The target was a DUF2380 domain-containing protein from Aureimonas: MSLRLLALPLILAALFGTEATAEPRLAVMPFDYVDTSGEPVDQSADHARRMGLFRETLQGALGAEGKVEAVELPCTRDGCTPANSRPLDLLDSARSVSADFIVLGAVQKMSTLISSGWVNVIDVDRGQVALARKLSFRGDNDEAFRRAAGFAADDIVRNLPAVAGSGAAK

The starting design was a 75-residue minibinder: SKEEEKKLYKELFKVIFEGFSKPELWIFMQEIWQMLFSGKAGEYEEEYKKMLEEHPEHKELIKKAYELAKKINKA

Structure prediction before any mutation:
């Protein structure tokens, strides 16, 4: 009758199998910026500064609710933005900081006040897009870029399956 | 011309966004994006041909992205 005592550890192991799921780790890189507005004034320094503001706001807003951990994506050997970073090098950079996802994209100034862009979240393990979102906003000033970054962060958190699926049936 | 370039960028952004919605195309679409900045379209021709062969179901999208980026680079 000693065989019954050996089964007890397996039952207890199953009961202890509940684990806290670590929050997804998102590595955020600087976005590219393109000005196709046709304005005659060189605004490149202002836009570079605002893209830094955008990145900082996006990273901070992603982490604000404790649903994801947001970290900086290290630059690749060729650069720090999508335009100058090879896709496979981006995946390697993300692995170096143990990120589950990369957040990358670009912004285009379409006119004096209208900007458009794209935001991608890349699944590092699969090497595939997990979420692709369109970005659109009005205003060529710091507040507009902060709001756009905040919106992008909220949109990612709501729509990324690894985050949205953890708390909802749908 | 500035107006033609603006139109080409608008079309390219639509195509790139549609391509990003297809998980298997994101690397190619990012390379199209890089091509805009490099001015070296010839360095991407082998990857373009590979993508056409591997994804015939996306043939028109792949072709449009590559041709728009080439036009923008030439200007």
């Amino acid at each position: 009758m000693s065989l019954r005592l050996l089964a007890l550890p397996l039952i207890l192991a199953a009961l202890f199998g509940t684990e806290a799921t670590a929050e997804p780790r998102l590595a955020v890189m600087p976005f590219d910026y393109v000005d196709t507005s046709g304005e005659p004034v060189d605004q490149s320094a202002d836009h570079a500064r605002r893209m830094g503001l955008f990145r900082e706001t996006l990273q901070g807003a992603l982490g604000a609710e404790g649903k994801v951990e947001a970290v900086e994506l290290p630059c690749t050997r060729d650069g720090c933005t999508p335009a100058n970073s090879r896709p496979l090098d981006l995946l390697d950079s993300a692995r170096s900081v143990s990120a589950d996802f990369i957040v990358l994209g670009a912004v285009q100034k379409m006119s004096t006040l209208i900007s458009s862009g794209w935001v991608n979240v890349i699944d590092v393990d699969r090497g595939q897009v997990a979420l692709a979102r369109k970005l659109s906003f009005r205003g060529d000033n710091d507040e507009a870029f902060r709001r756009a970054a905040g919106f992008a962060a909220d949109d990612i958190v709501r729509n990324l399956p690894a985050v949205a699926g953890s708390g909802a049936a749908k | 011309s500035k107006e033609e370039e603006k139109k080409l960028y608008k079309e390219l952004f639509k195509v790139i966004f549609e391509g990003f919605s297809k998980p298997e195309l994101w690397i190619f679409m990012q390379e199209i994006w890089q091509m805009l900045f490099s001015g070296k379209a010839g360095e991407y021709e082998e990857e373009y041909k590979k993508m056409l062969e591997e994804h015939p179901e996306h043939k028109e999208l792949i072709k449009k992205a590559y041709e728009l980026a080439k036009k923008i680079n030439k200007a």

The site combined the target's strands, around Trp118, with nearby loops and a helix at Pro87. The binder's first helix laid aromatic side chains across the strands, and its second reached the target's Pro82 to Pro87 stretch. All structures here were computed, and each effect on binding was judged from a modelled interface rather than measured. Every step mutated the parent, meaning the best design up to that point.

The first step changed Phe17 to Ala in the first helix, where the ring had rested on the target's Trp118 and Lys134. The binder was now predicted to bind less readily, and it could not be placed reliably. A methyl group probably covered too little of that surface.

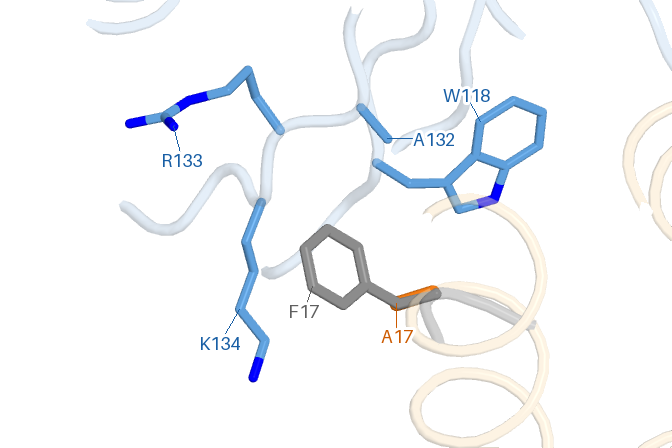
Phe17 to Ala, overlaid on the parent's pose near target Trp118 and Lys134, with the old side chain gray, the new one orange and target residues blue. Here and below, any dashes link polar atoms that lie close in one sampled model; the text goes by what most predictions agree on, which may be fewer bonds.

Next came Phe13 to Tyr, one turn away, at a ring that lay against the target's Gln108, Gly117 and Trp118. Modelled binding dropped, and no dependable pose emerged. Tyrosine adds only a hydroxyl, so this spot may have lacked room or a hydrogen-bond partner for it.

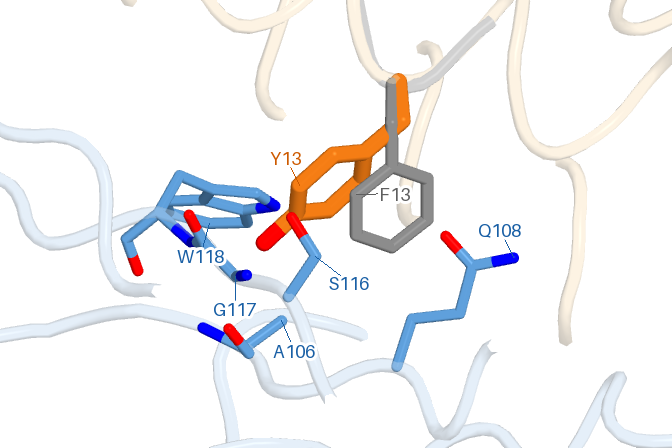
Phe13 to Tyr, overlaid on the parent's pose near target Gln108, Gly117 and Trp118.

Phe17 to Glu replaced the ring on the target's Trp118 and Lys134 with an acid. Computationally, this variant bound less well than the parent, and its placement was uncertain. Glutamate can pair with lysine, but this result and the alanine one both suggested a need for hydrophobic bulk.

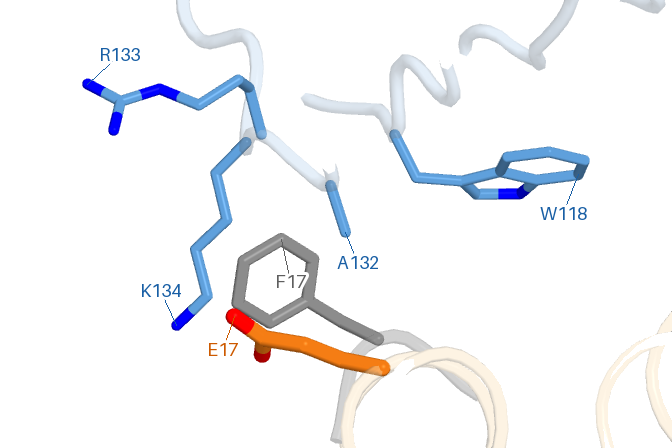
Phe17 to Glu beside target Trp118, Ala132, Arg133 and Lys134.

Lys10 to Arg altered a first-helix residue that leaned on the target's Met110. Here predicted binding held about level, and the parent was kept. Arginine touched the same methionine, presumably because either side chain could offer it a hydrocarbon stem.

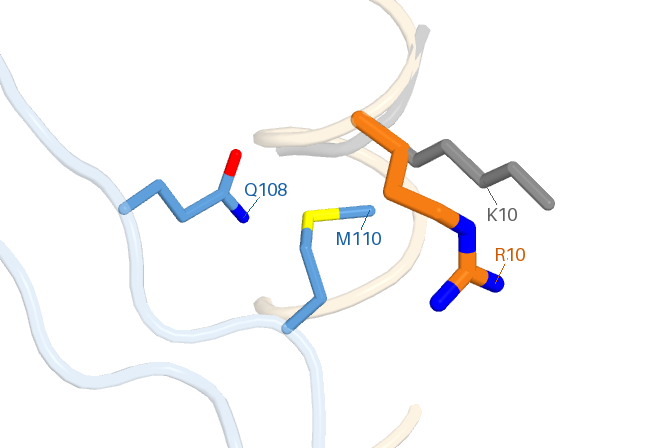
Lys10 to Arg beside target Gln108 and Met110.

Tyr9 to Trp enlarged the neighboring ring, which had touched the target's loop residue Thr36. The mutation seemed to help predicted binding and was carried forward. Tryptophan kept Thr36 and also reached the target's Val34, suggesting that its broader face covered the patch better. Elsewhere, binder Trp26 gained contact with target Leu91, while binder Trp26 and Gln30 lost hydrogen bonds to the target's backbone.

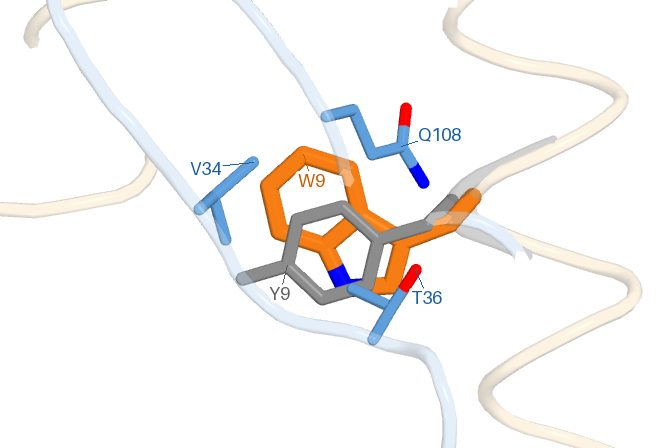
Tyr9 to Trp beside target Val34, Thr36 and Gln108.

Ile16 to Met changed a first-helix side chain lying against the target's Trp118. The binder was now expected to bind more readily, and it became the parent. Methionine touched the same ring, and binder Pro23 gained a backbone-to-backbone hydrogen bond with target Val129. A flexible, unbranched chain may have let the binder settle more comfortably.

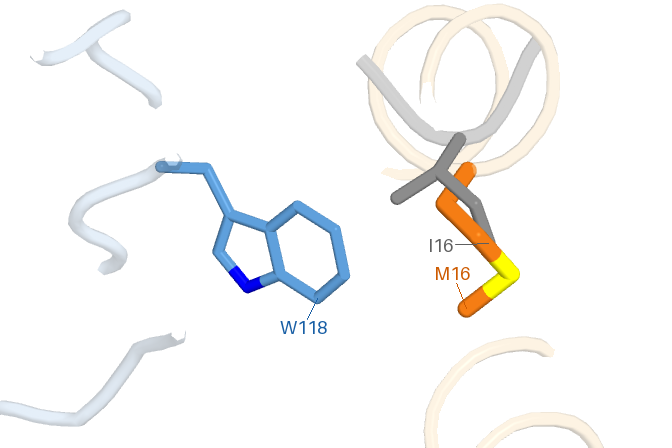
Ile16 to Met beside target Trp118.

In the second helix, Phe37 to His swapped a ring that spanned the target's Val34 and Ala83. Binding fell in the model. Histidine retained only Ala83, while the target's Gln128 traded contact with binder Trp26 for Pro23. The smaller, more polar ring was probably a poorer match for these nonpolar neighbors.

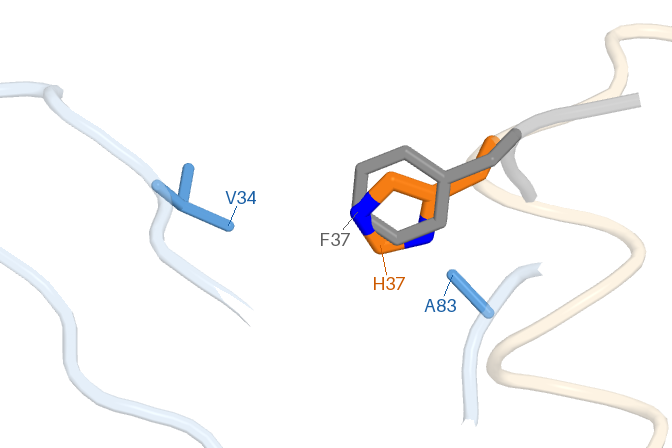
Phe37 to His beside target Val34 and Ala83.

Gln34 to Glu put a negative charge on a second-helix residue that touched the target's Arg86. Its computed binding compared very unfavorably with the parent's. The binder took a different pose, with the glutamate against the target's Gln128 and Val129 and hydrogen-bonded to the latter's backbone. An acid beside arginine looked reasonable, and the contacts did not explain the move.

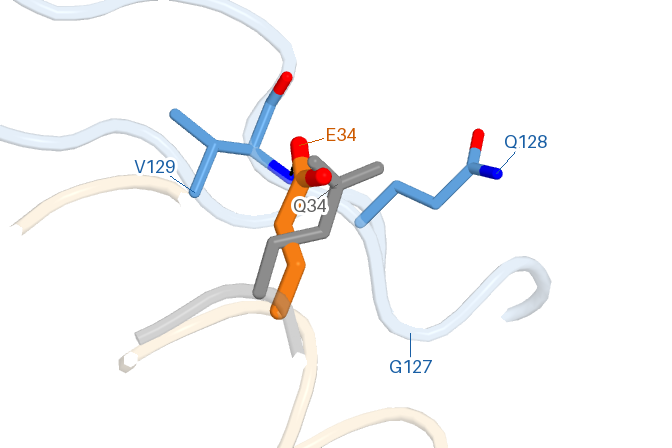
Gln34 to Glu near target Gly127, Gln128 and Val129, with the parent overlaid on the new pose.

Glu31 to Ile removed a charge from the second helix where it met the target's Pro87. The predicted consequence was much weaker binding. The binder sat differently, and isoleucine found no consistent partner on the target. This position may have suited a flexible, polar side chain better than a branched, greasy one.

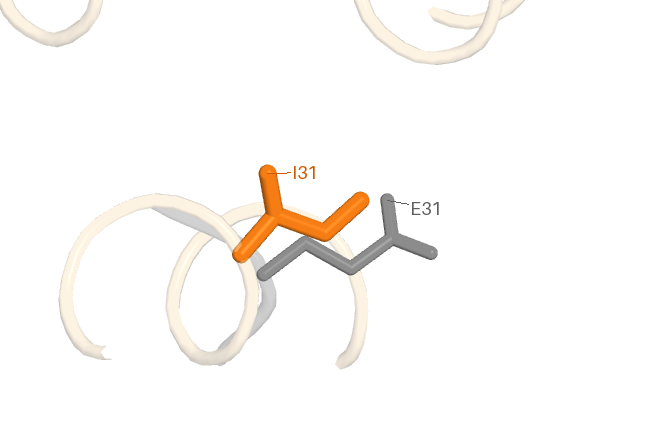
Glu31 to Ile, with the parent overlaid on the new pose and no target residue near enough to draw.

Phe20 to Ile replaced a first-helix ring that contacted the target's Trp118 and Asn120. This change appeared to hurt modelled binding badly. In an altered pose, isoleucine still met Trp118 but no longer Asn120. It likely lacked the reach and flat face needed to span them.

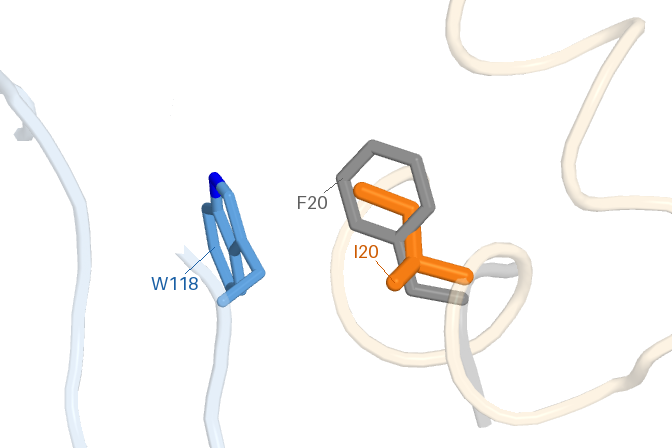
Phe20 to Ile near target Trp118, with the parent overlaid on the new pose.

Lys6 to Asn shortened a residue early in the first helix that, in this parent, touched the target's Ser37 and hydrogen-bonded to its backbone. The binder was predicted to bind far less readily, with no trustworthy placement. Asparagine can also donate hydrogen bonds, but lysine's length or charge may have been needed at that loop.

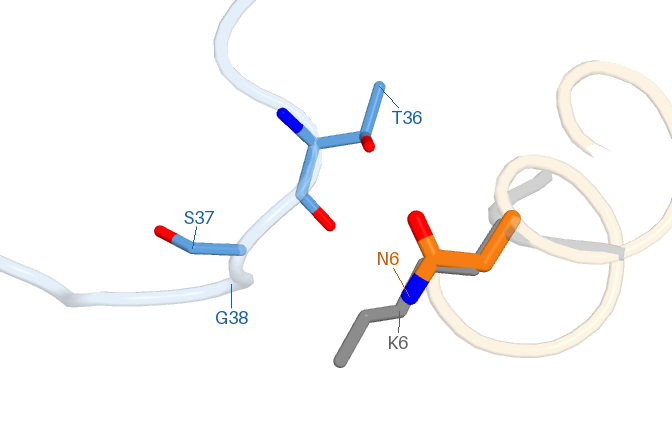
Lys6 to Asn, overlaid on the parent's pose near target Thr36, Ser37 and Gly38.

Phe37 to Tyr added a hydroxyl to the ring on the target's Val34 and Ala83. Modelled binding dropped steeply. Tyrosine kept Ala83, touched the target's Asp32 and hydrogen-bonded to the backbone of target Tyr33, but lost Val34. Binder Gln34 also gained a hydrogen bond to the backbone of target Ser85. As with histidine, losing Val34, along with the contact between binder Trp26 and target Gln128, may have outweighed any gains.

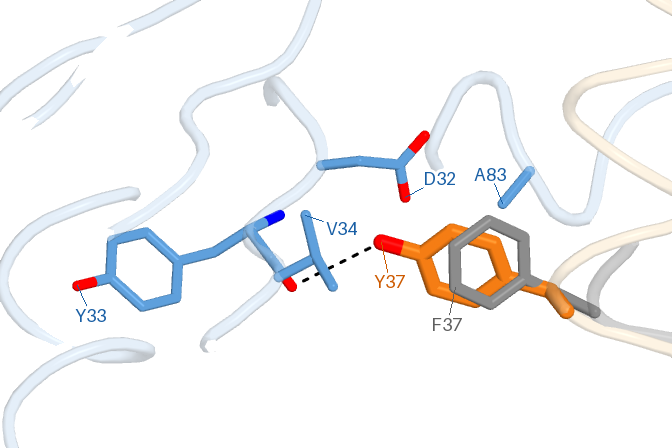
Phe37 to Tyr beside target Asp32, Tyr33, Val34 and Ala83.

Trp26 to Lys replaced a second-helix ring nestled among the target's Pro87, Leu90, Leu91, Ile122 and Gly127 through Val129. Computationally, the variant bound far less well than the parent and had no reliable pose. A slim, charged chain probably could neither fill that largely hydrophobic pocket nor tolerate burial there.

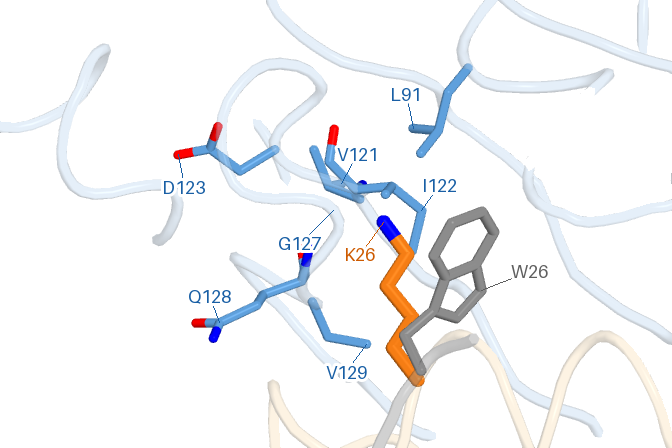
Trp26 to Lys, overlaid on the parent's pose near target Leu91, Ile122 and Gly127 through Val129.

Ile27 to Phe enlarged the adjacent residue, which sat against the target's Pro87. For this mutation, predicted binding worsened sharply, and the binder's position became uncertain. The ring may have been too bulky for the space beside the proline.

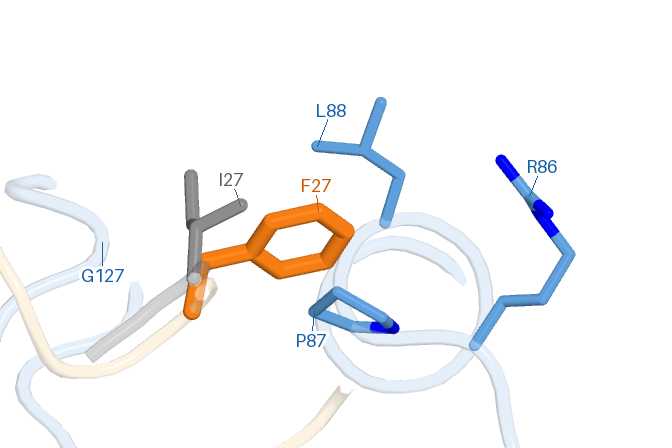
Ile27 to Phe, overlaid on the parent's pose near target Arg86, Pro87 and Leu88.

Phe28 to Pro changed a second-helix residue with no lasting contact with the target. The mutation seemed to help, by the model's estimate, and was kept. Proline made no regular contact either, but its surroundings shifted: binder Phe17, Pro23 and Gln34 gained contacts with target Trp118, Gln128 and Asn84, respectively, while binder Trp33 lost target Val34 and Ala83. Proline often bends or disrupts a helix, so it may have adjusted how this one met the site, though the contacts alone did not establish that.

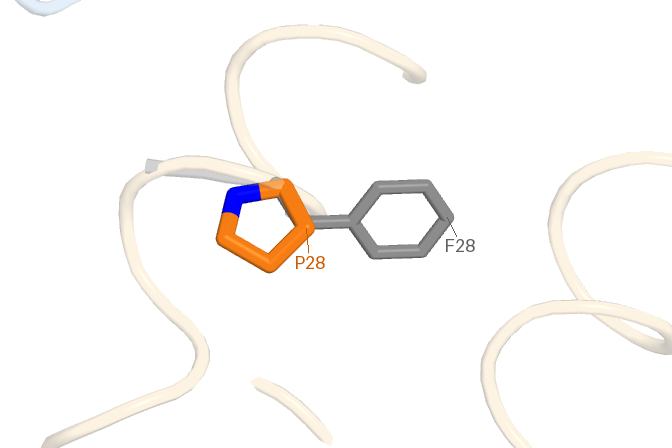
Phe28 to Pro, with no target residue near enough to draw.

The best design combined Tyr9 to Trp, Ile16 to Met and Phe28 to Pro. Its interface was modelled with confidence, and its predicted binding was far better than the starting design's.

Its sequence was: SKEEEKKLWKELFKVMFEGFSKPELWIPMQEIWQMLFSGKAGEYEEEYKKMLEEHPEHKELIKKAYELAKKINKA

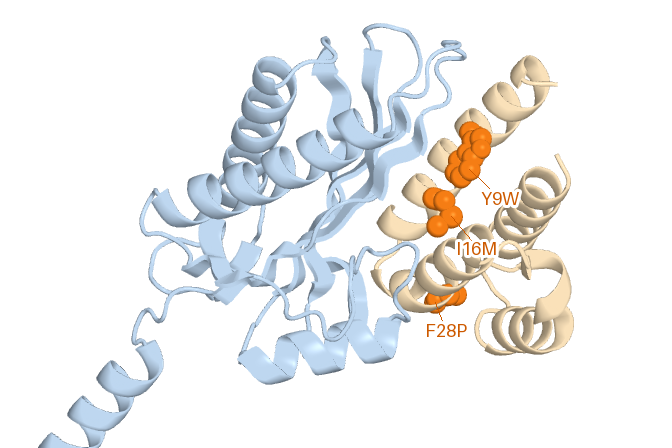
The final complex, with the target pale blue, the binder pale orange and side chains that differ from the start as orange spheres.

For this target, the predictions favored a broad hydrophobic face on the binder's first helix: Phe13, Met16, Phe17 and Phe20 around the target's Trp118, and Trp9 over the target's Val34 and Thr36. They preferred lysine to asparagine at binder position 6 and accepted lysine or arginine at 10. On the second helix, they favored Trp26 in the hydrophobic pocket, Ile27 against target Pro87, Phe37 across target Val34 and Ala83, and proline at the noncontacting position 28. Binder Gln30 and Trp33 supplied hydrogen bonds in the final model, but neither was varied.

The predictions argued against shrinking the contacting rings or making them more polar, even by a hydroxyl that found a hydrogen bond. Near the target's Arg86 and Pro87, they disfavored a ring at binder position 27, isoleucine in place of Glu31, and an acid in place of the neutral Gln34.